A nanobody against a PIN family toxin from Segatella

The surface covered by the binder was a largely helical face of a putative PIN family toxin, part of a Segatella toxin-antitoxin system. Nonpolar side chains lay there among charged and polar ones, with a few loop residues completing the site. All structures and outcomes below were computed predictions, with no measured affinity behind them.

The target sequence was: MVYAVIDTNIFVSALITHNSNASTVRVLESLFLHRIIPLYNDDIIKEYDEVLHRAKFKLSDDQICTVIELVKQNGIDSSRFPYAGEMPDEDDRVFYEVESVN

The starting design, a nanobody of 116 residues, was: QLQLVESGGGLVQAGGSLRLSCTASGSSKIMGWFRQGPGKEREFVAYIIIELNLKYYADSVKGRFTISRDNAKNTLYLQMNSLKSEDTAVYYCAASTTLRLLFGVWGKGTRVTVSS

This is the structural model for those sequences.
């Protein structure tokens, strides 16, 4: 199990590709399988919302809402986490690419 | 209450093809196919994240099976090609009403028998 900030382009690539074997589509599968736990904060969600709404991607509001819902339902709000020690054990730990203010 | 009804099972020769259907009585977020062969535990076959049109397959069926959905008919399909005797099983349709891989609604199943 891995904790990570999911780069916005992973969602863009997975949603506009028609290749079900693309690596970005497989990363999203890891979210549904709880193999990757997305870390998020308000700034990260705002970036997802702004980027996914760019007209060239032709994503519907329903698709964009679903991506944000997925991150919030399966992820951890890192700005409101009361203790660092409540993260899973070290075998599943990877705390990188938390992009809030850092 | 969400209900799922499978159809399309039958007897087919090895190397043949078969299409399974599953009609849902209501909306869901994730739908999928599972199977249980003789003397085996139930195993995952494929699922689709409906609103994202993202599709996922078990390694044993990749390239041979295709999951798809007709939103107007509220119907899930499984196109099974290049069938093998190992594909003999009862195939179950399943659904989740959330964006978690937690299938709380199941059909009664449809039997597929692949003969050599």
């Amino acid at each position: 199990m891995v904790y990570a900030v999911i780069d916005t382009n992973i969602f863009v690539s997975a949603l506009i590709t028609h290749n079900s074997n693309a690596s970005t589509v497989r990363v999203l599968e890891s979210l549904f399988l709880h193999r990757i736990i997305p870390l998020y904060n308000d700034d990260i969600i705002k970036e997802y919302d702004e980027v996914l709404h760019r007209a060239k991607f032709k994503l519907s509001d329903d698709q964009i809402c679903t991506v944000i819902e997925l991150v919030k339902q399966n992820g951890i709000d890192s700005s409101r986490f009361p203790y660092a020690g409540e993260m899973p054990d070290e075998d599943d730990r990877v705390f990188y690419e938390v992009e809030s203010v850092n | 209450q969400l209900q799922l009804v499978e159809s399309g099972g039958g007897l087919v020769q090895a190397g043949g093809s078969l299409r399974l259907s599953c009609t849902a009585s209501g909306s869901s977020k994730i739908m999928g196919w599972f199977r249980q062969g003789p003397g085996k535990e139930r195993e995952f076959v494929a699922y689709i994240i409906i609103e994202l049109n993202l599709k996922y397959y078990a390694d044993s069926v990749k390239g041979r099976f295709t999951i798809s959905r007709d939103n107007a008919k509220n119907t899930l399909y499984l196109q099974m090609n290049s069938l093998k005797s190992e594909d003999t099983a009862v195939y179950y349709c399943a659904a989740s009403t959330t964006l978690r891989l937690l299938f709380g609604v199941w059909g009664k199943g449809t039997r597929v028998t692949v003969s050599s």

Residues were numbered sequentially along each chain, not by an antibody scheme. A script chose the changes and applied them to the best design so far.

1. The first design changed binder leucine 52 to serine and leucine 54 to isoleucine, and showed a loss of predicted affinity relative to the start. Leu52 had rested against target Leu15, Gln63 and Thr66, and Leu54 against target Leu28. The variant could not be placed reliably. Serine offers little nonpolar surface and isoleucine branches closer to the backbone, so either might have disturbed the packing.

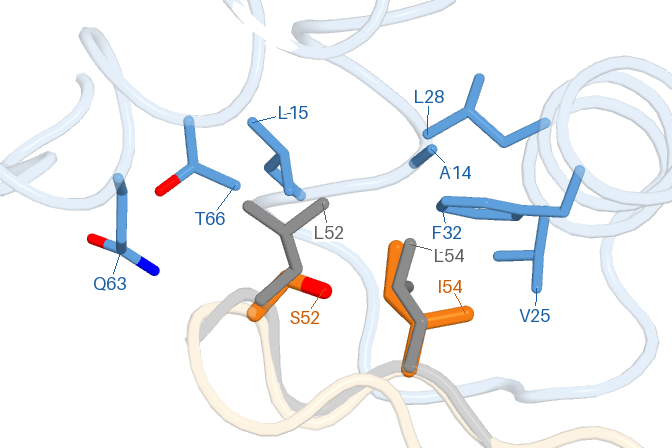
Leucine 52 to serine and leucine 54 to isoleucine are overlaid on the earlier pose, with old side chains gray, new ones orange and target residues, including Leu15, Leu28 and Thr66, blue. Dashes in these pictures mark polar contacts in a single prediction; some don't hold up in repeat predictions, and the text doesn't count them.

2. Changing isoleucine 49 to phenylalanine in the starting design was predicted to destabilize binding. Ile49 had touched target Phe32, and no dependable pose emerged after the change. Both side chains are hydrophobic, which suggested that the size or shape of the ring was the difficulty.

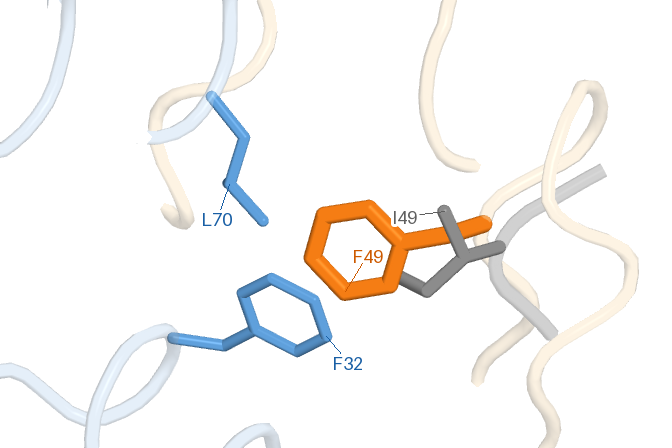
Isoleucine 49 to phenylalanine is shown with target Phe32 and Leu70.

3. With leucine 54 changed to arginine, modelled binding was impaired relative to the start. Where the arginine would sit remained uncertain, but it replaced a hydrocarbon side chain that had met target Leu28. A charged group is costly to remove from water and probably suited this nonpolar neighbour poorly.

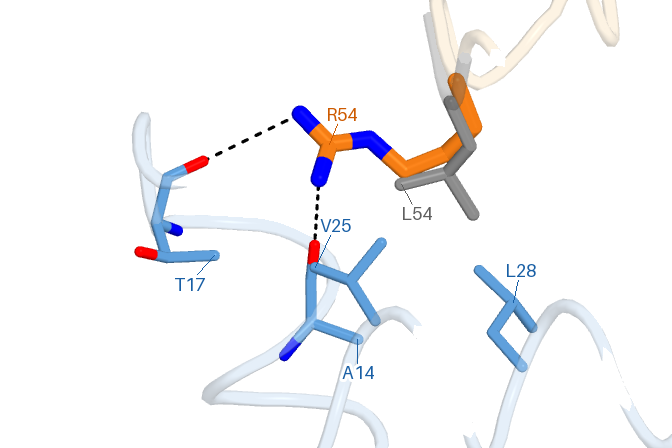
Leucine 54 to arginine is shown with target Ala14, Thr17, Val25 and Leu28.

4. The binder carrying isoleucine 49 to leucine and leucine 52 to glutamine lost predicted affinity, so the starting design remained the best so far. Ile49 had contacted target Phe32, and Leu52 target Leu15, Gln63 and Thr66, whereas the new contacts could not be assigned. A polar amide may have been a poor substitute at position 52, although the two changes were not separated.

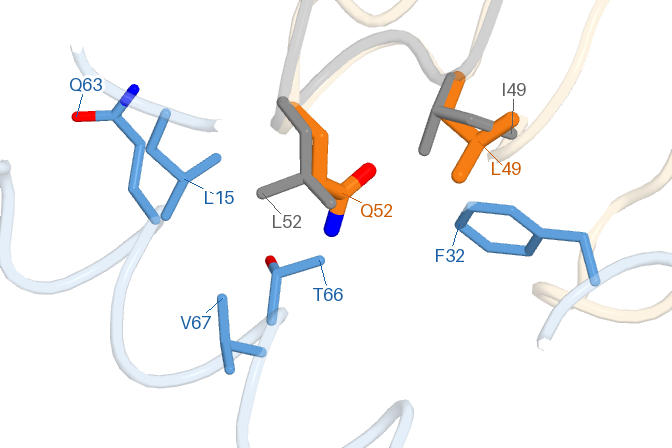
Isoleucine 49 to leucine and leucine 52 to glutamine are overlaid on the earlier pose, near target Leu15, Phe32, Gln63 and Thr66.

5. Isoleucine 30 to serine, together with leucine 102 to arginine, was predicted to stabilize binding, and both changes were carried forward. Neither position touched the target consistently, before or after. Elsewhere, binder Leu52 exchanged target Leu15 for Val67, while binder Tyr56 gained target Leu33 and lost both its packing against Val25 and its hydrogen bond to that residue's backbone. These rearrangements did not clearly explain the gain.

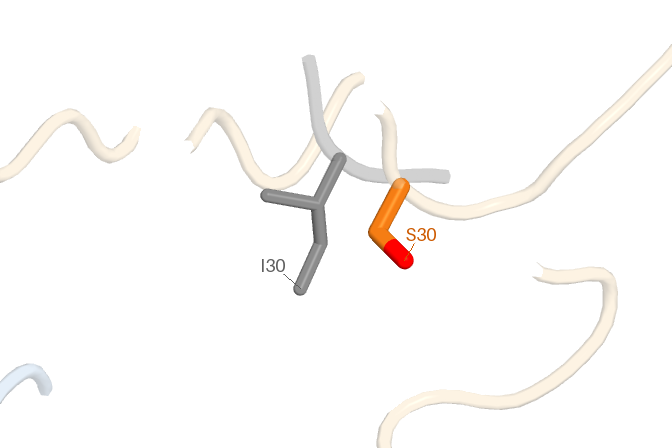
Isoleucine 30 to serine is shown, with no target residue close enough to draw.

6. After isoleucine 49 was changed to lysine and leucine 101 to tryptophan, computed binding was severely impaired relative to design 5. Both original residues had lain against target Phe32, and Leu101 also against Leu33. The variant had no trustworthy pose. Either a charge or a bulky indole could have disrupted this hydrophobic patch.

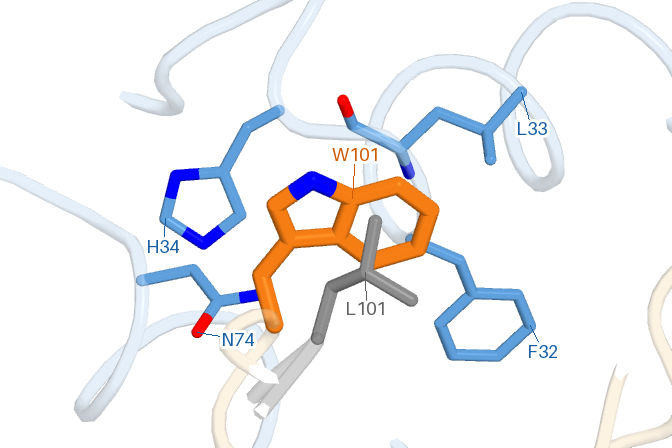
Leucine 101 to tryptophan is shown with target Phe32, Leu33, His34 and Asn74.

7. Compared with design 5, the binder carrying glutamate 51 to alanine and leucine 99 to alanine showed a large loss of predicted affinity. Glu51 had touched target Thr66, close to the similarly charged Asp62. Leu99 had lain across target Thr66, Glu69 and Leu70, its backbone hydrogen bonded to Gln73 and Asn74. The new arrangement was unresolved, but the lost side-chain surface plausibly outweighed any relief of charge repulsion.

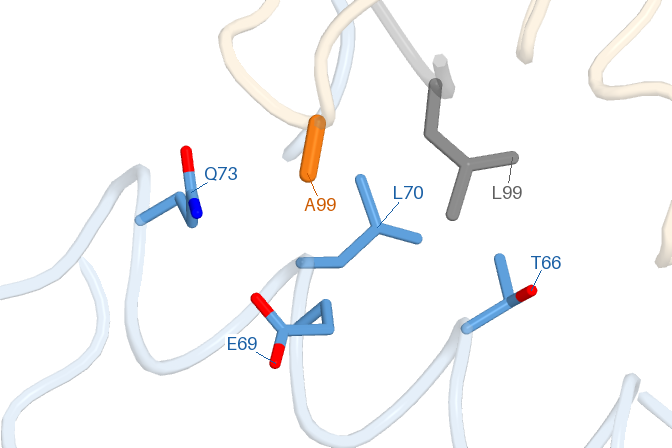
Leucine 99 to alanine is shown with target Thr66, Glu69, Leu70 and Gln73.

8. Glutamate 51 to tyrosine and arginine 100 to leucine were together predicted to destabilize binding, leaving design 5 the best so far. Glu51 had sat by target Asp62 and Thr66, while Arg100 had leaned on target Gln73 and hydrogen bonded to its backbone. A leucine side chain cannot make that bond, but without a reliable pose the loss could not be traced to either change.

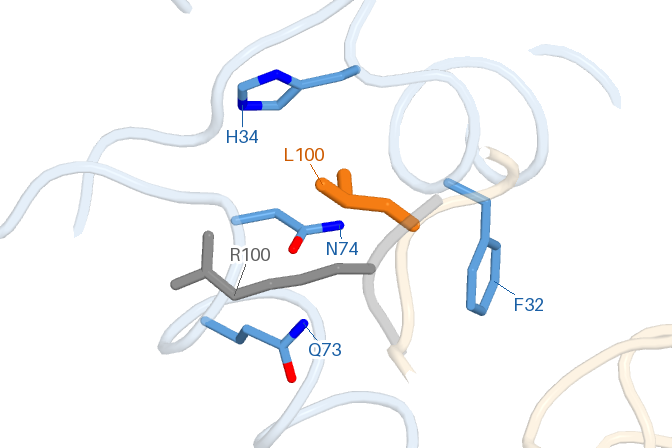
Arginine 100 to leucine is shown with target Phe32, His34, Gln73 and Asn74.

9. With leucine 54 changed to phenylalanine, modelled binding improved over design 5, and the change was kept. The ring retained the contact with target Leu28 and also reached Ala14. Binder Glu51, Leu52 and Leu101 gained contacts with target Asp62, Leu15 and Leu31 respectively, while binder Tyr56 left Leu33. Since it was the only change, the gain belonged to Phe54, which probably filled this nonpolar site more fully.

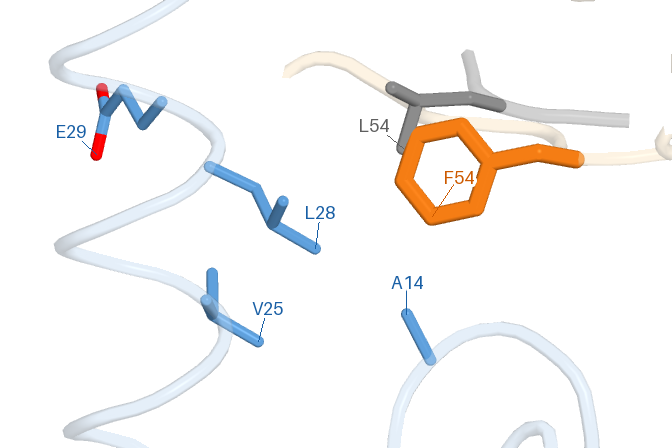
Leucine 54 to phenylalanine is shown with target Ala14, Val25, Leu28 and Glu29.

10. The binder carrying tyrosine 56 to methionine and glycine 104 to arginine gained predicted affinity over design 9 and replaced it. Tyr56 had touched target Glu29, whereas Met56 reached both Glu29 and Phe32, perhaps because its flexible chain followed the surface better. Binder Phe54 added target Leu15 and Val25, and binder Asp59 formed a salt bridge with target Arg26. Position 104 made no persistent contact in either form, although a contribution from it could not be excluded.

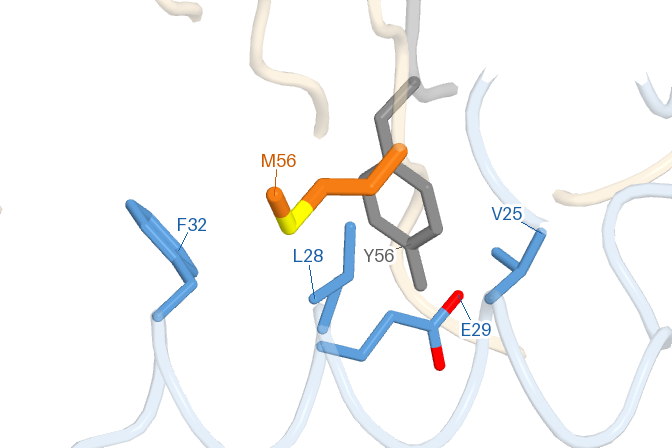
Tyrosine 56 to methionine is shown with target Val25, Leu28, Glu29 and Phe32.

11. Changing leucine 99 to threonine and arginine 104 to alanine was predicted to destabilize binding relative to design 10. Thr99 kept most of leucine's contacts and added hydrogen bonds to target Gln73 and the backbone of Glu69, but no longer reached Thr66. Binder Phe54 lost target Leu15, and binder Lys62 lost a hydrogen bond to the backbone of target Ser20. The new polar bonds apparently did not repay these losses, though position 104, still without lasting contact, may also have mattered.

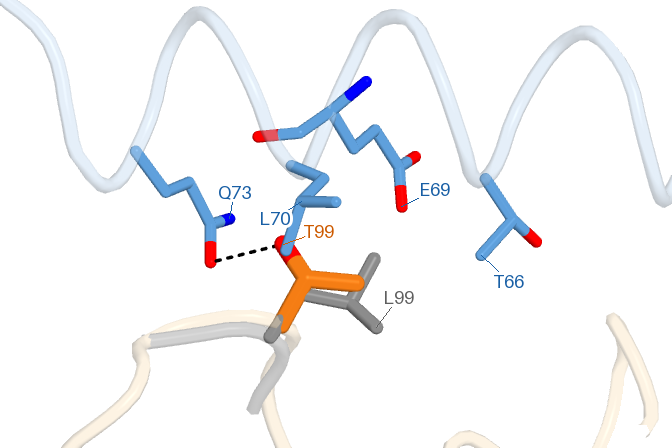
Leucine 99 to threonine is shown with target Thr66, Glu69, Leu70 and Gln73.

12. With isoleucine 49 changed to valine and methionine 56 to aspartate, computed binding was greatly impaired relative to design 10. The pose shifted, and position 49 moved from target Leu70 to Phe32. Asp56 lost methionine's packing and brought a negative charge near target Glu29, a likely source of repulsion. Binder Phe44 and Tyr47 both left target Phe32, and new hydrogen bonds from binder Tyr47 and Glu51 to target Glu29 and Thr66 evidently did not compensate.

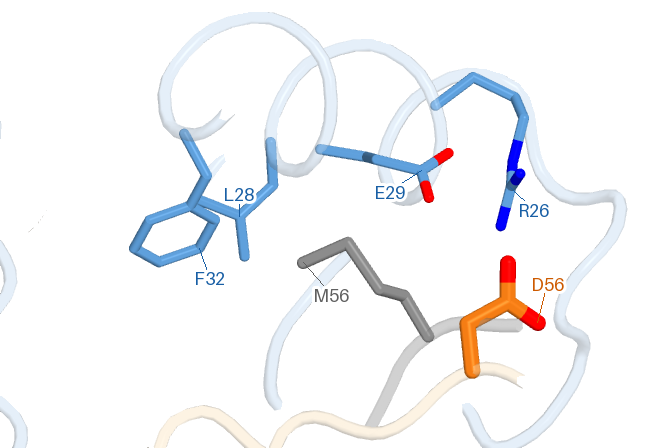
Methionine 56 to aspartate is shown with target Arg26, Leu28, Glu29 and Phe32.

13. Against design 10, the binder carrying arginine 100 to glycine showed a large loss of predicted affinity. The backbone of Arg100 had hydrogen bonded to target Gln73, whereas glycine only grazed Gln73 and Asn74. Neighbouring Leu101 lost its contacts with target Leu31 and Asn74, including a backbone hydrogen bond. Glycine's flexibility may have loosened the loop, at a cost greater than the benefit of a new salt bridge between binder Lys29 and target Glu69.

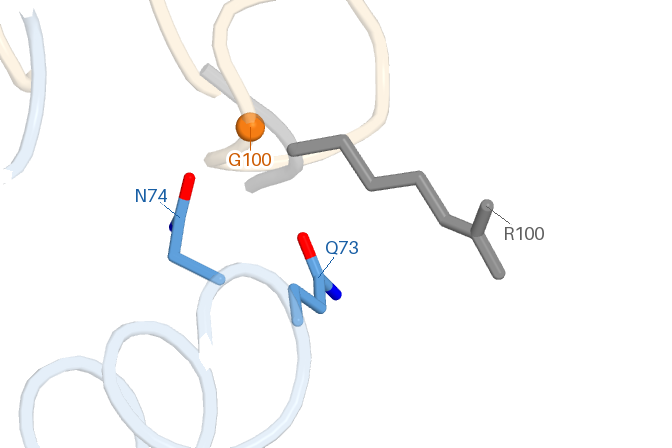
Arginine 100 to glycine is shown with target Gln73 and Asn74.

14. Serine 28 to valine, isoleucine 49 to leucine and phenylalanine 103 to tyrosine were jointly predicted to stabilize binding relative to design 10, and all were retained. Position 28 still had no regular contact, position 49 stayed against target Leu70, and position 103 gave up target Phe32. Elsewhere, binder Phe34, Phe44 and Arg102 gained contacts with target Phe32, Leu33 and His34 respectively. That broader packing may have supplied the gain, but no single change could be credited.

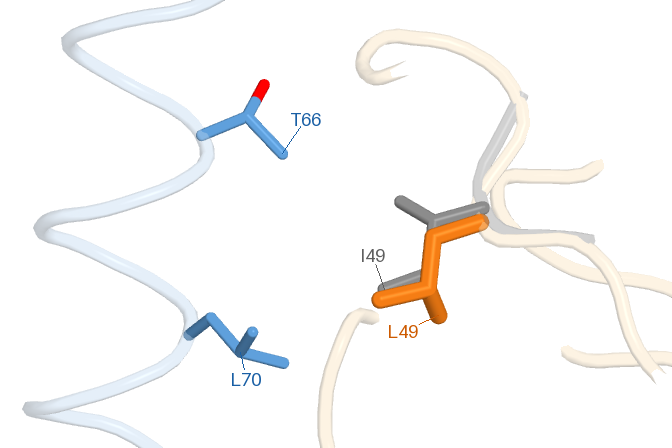
Isoleucine 49 to leucine is shown with target Thr66 and Leu70.

15. When tyrosine 47 was changed to tryptophan and leucine 101 to tyrosine, modelled binding was severely impaired relative to design 14. Position 47 still met target Phe32. Leu101 had nestled among target Leu31, Phe32, Leu70 and Asn74, but Tyr101 touched only Phe32 and Leu33 and lacked the backbone hydrogen bond to Asn74. The binder shifted, and its Phe34 and Phe44 came off the target, suggesting that one or both larger residues did not fit the earlier pose.

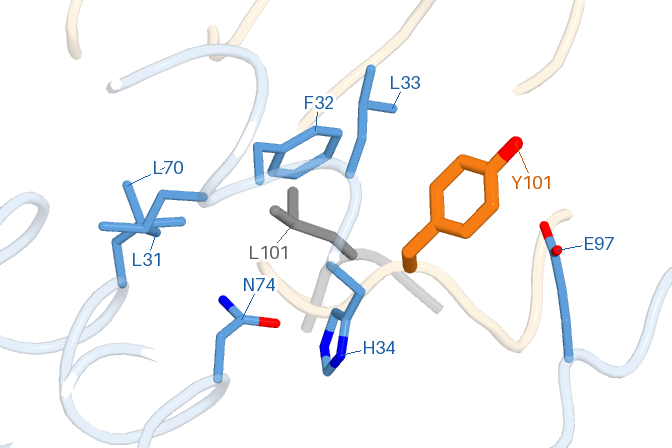
Leucine 101 to tyrosine is shown with target residues including Leu31, Phe32, Leu33, Leu70 and Asn74.

16. The binder carrying phenylalanine 54 to asparagine and threonine 98 to serine showed a large loss of predicted affinity against design 14. Phe54 had engaged target Ala14, Leu15, Val25 and Leu28, while Thr98 had merely brushed target Gln73. The variant could not be positioned with confidence. Exchanging the ring for a small polar amide was the likelier cause, although it was not tested alone.

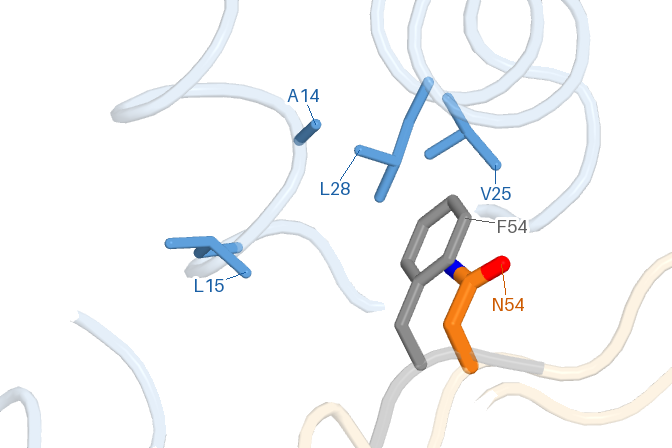
Phenylalanine 54 to asparagine is shown with target Ala14, Leu15, Val25 and Leu28.

Design 14 was the best overall, with a confidently modelled interface and far better predicted binding than the start. It had acquired Val28, Ser30, Leu49, Phe54, Met56, Arg102, Tyr103 and Arg104.

Its sequence was: QLQLVESGGGLVQAGGSLRLSCTASGSVKSMGWFRQGPGKEREFVAYILIELNFKMYADSVKGRFTISRDNAKNTLYLQMNSLKSEDTAVYYCAASTTLRLRYRVWGKGTRVTVSS

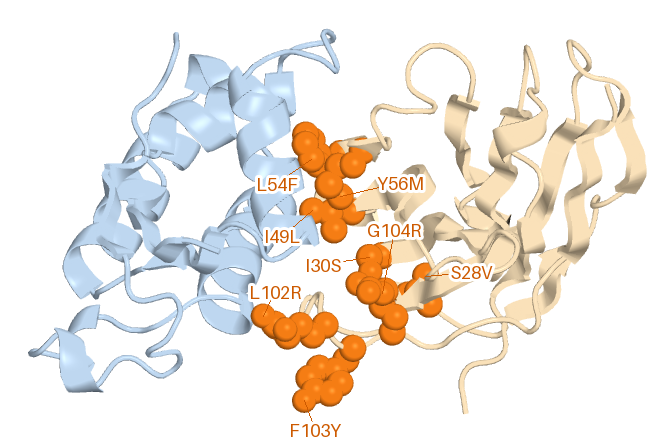
The final complex is shown with the target pale blue, the binder pale orange and the side chains that differ from the start as orange spheres.

Taken together, the predictions favoured well-fitted hydrophobic side chains across this face. The clearest case was binder position 54, where phenylalanine against target Ala14, Leu15, Val25 and Leu28 was preferred to leucine, and leucine to arginine. Target Phe32 was another focus, surrounded by binder Phe34, Phe44, Tyr47, Met56 and Leu101. Leucines at binder positions 49, 52, 99 and 101 covered the target's helical stretch from Gln63 to Asn74. Polar support came from the backbone of binder residues 99 to 101, bonded to target Gln73 and Asn74, and from salt bridges joining binder Asp59 and Lys62 to target Arg26 and Glu29.

Single changes argued for keeping arginine over glycine at binder position 100, and for avoiding phenylalanine at 49 and arginine at 54. Less certainly, because the changes came in pairs, the predictions disfavoured small or polar residues at 52, 54 and 99, lysine at 49, large aromatics at 101, and a negative charge at 56 facing target Glu29.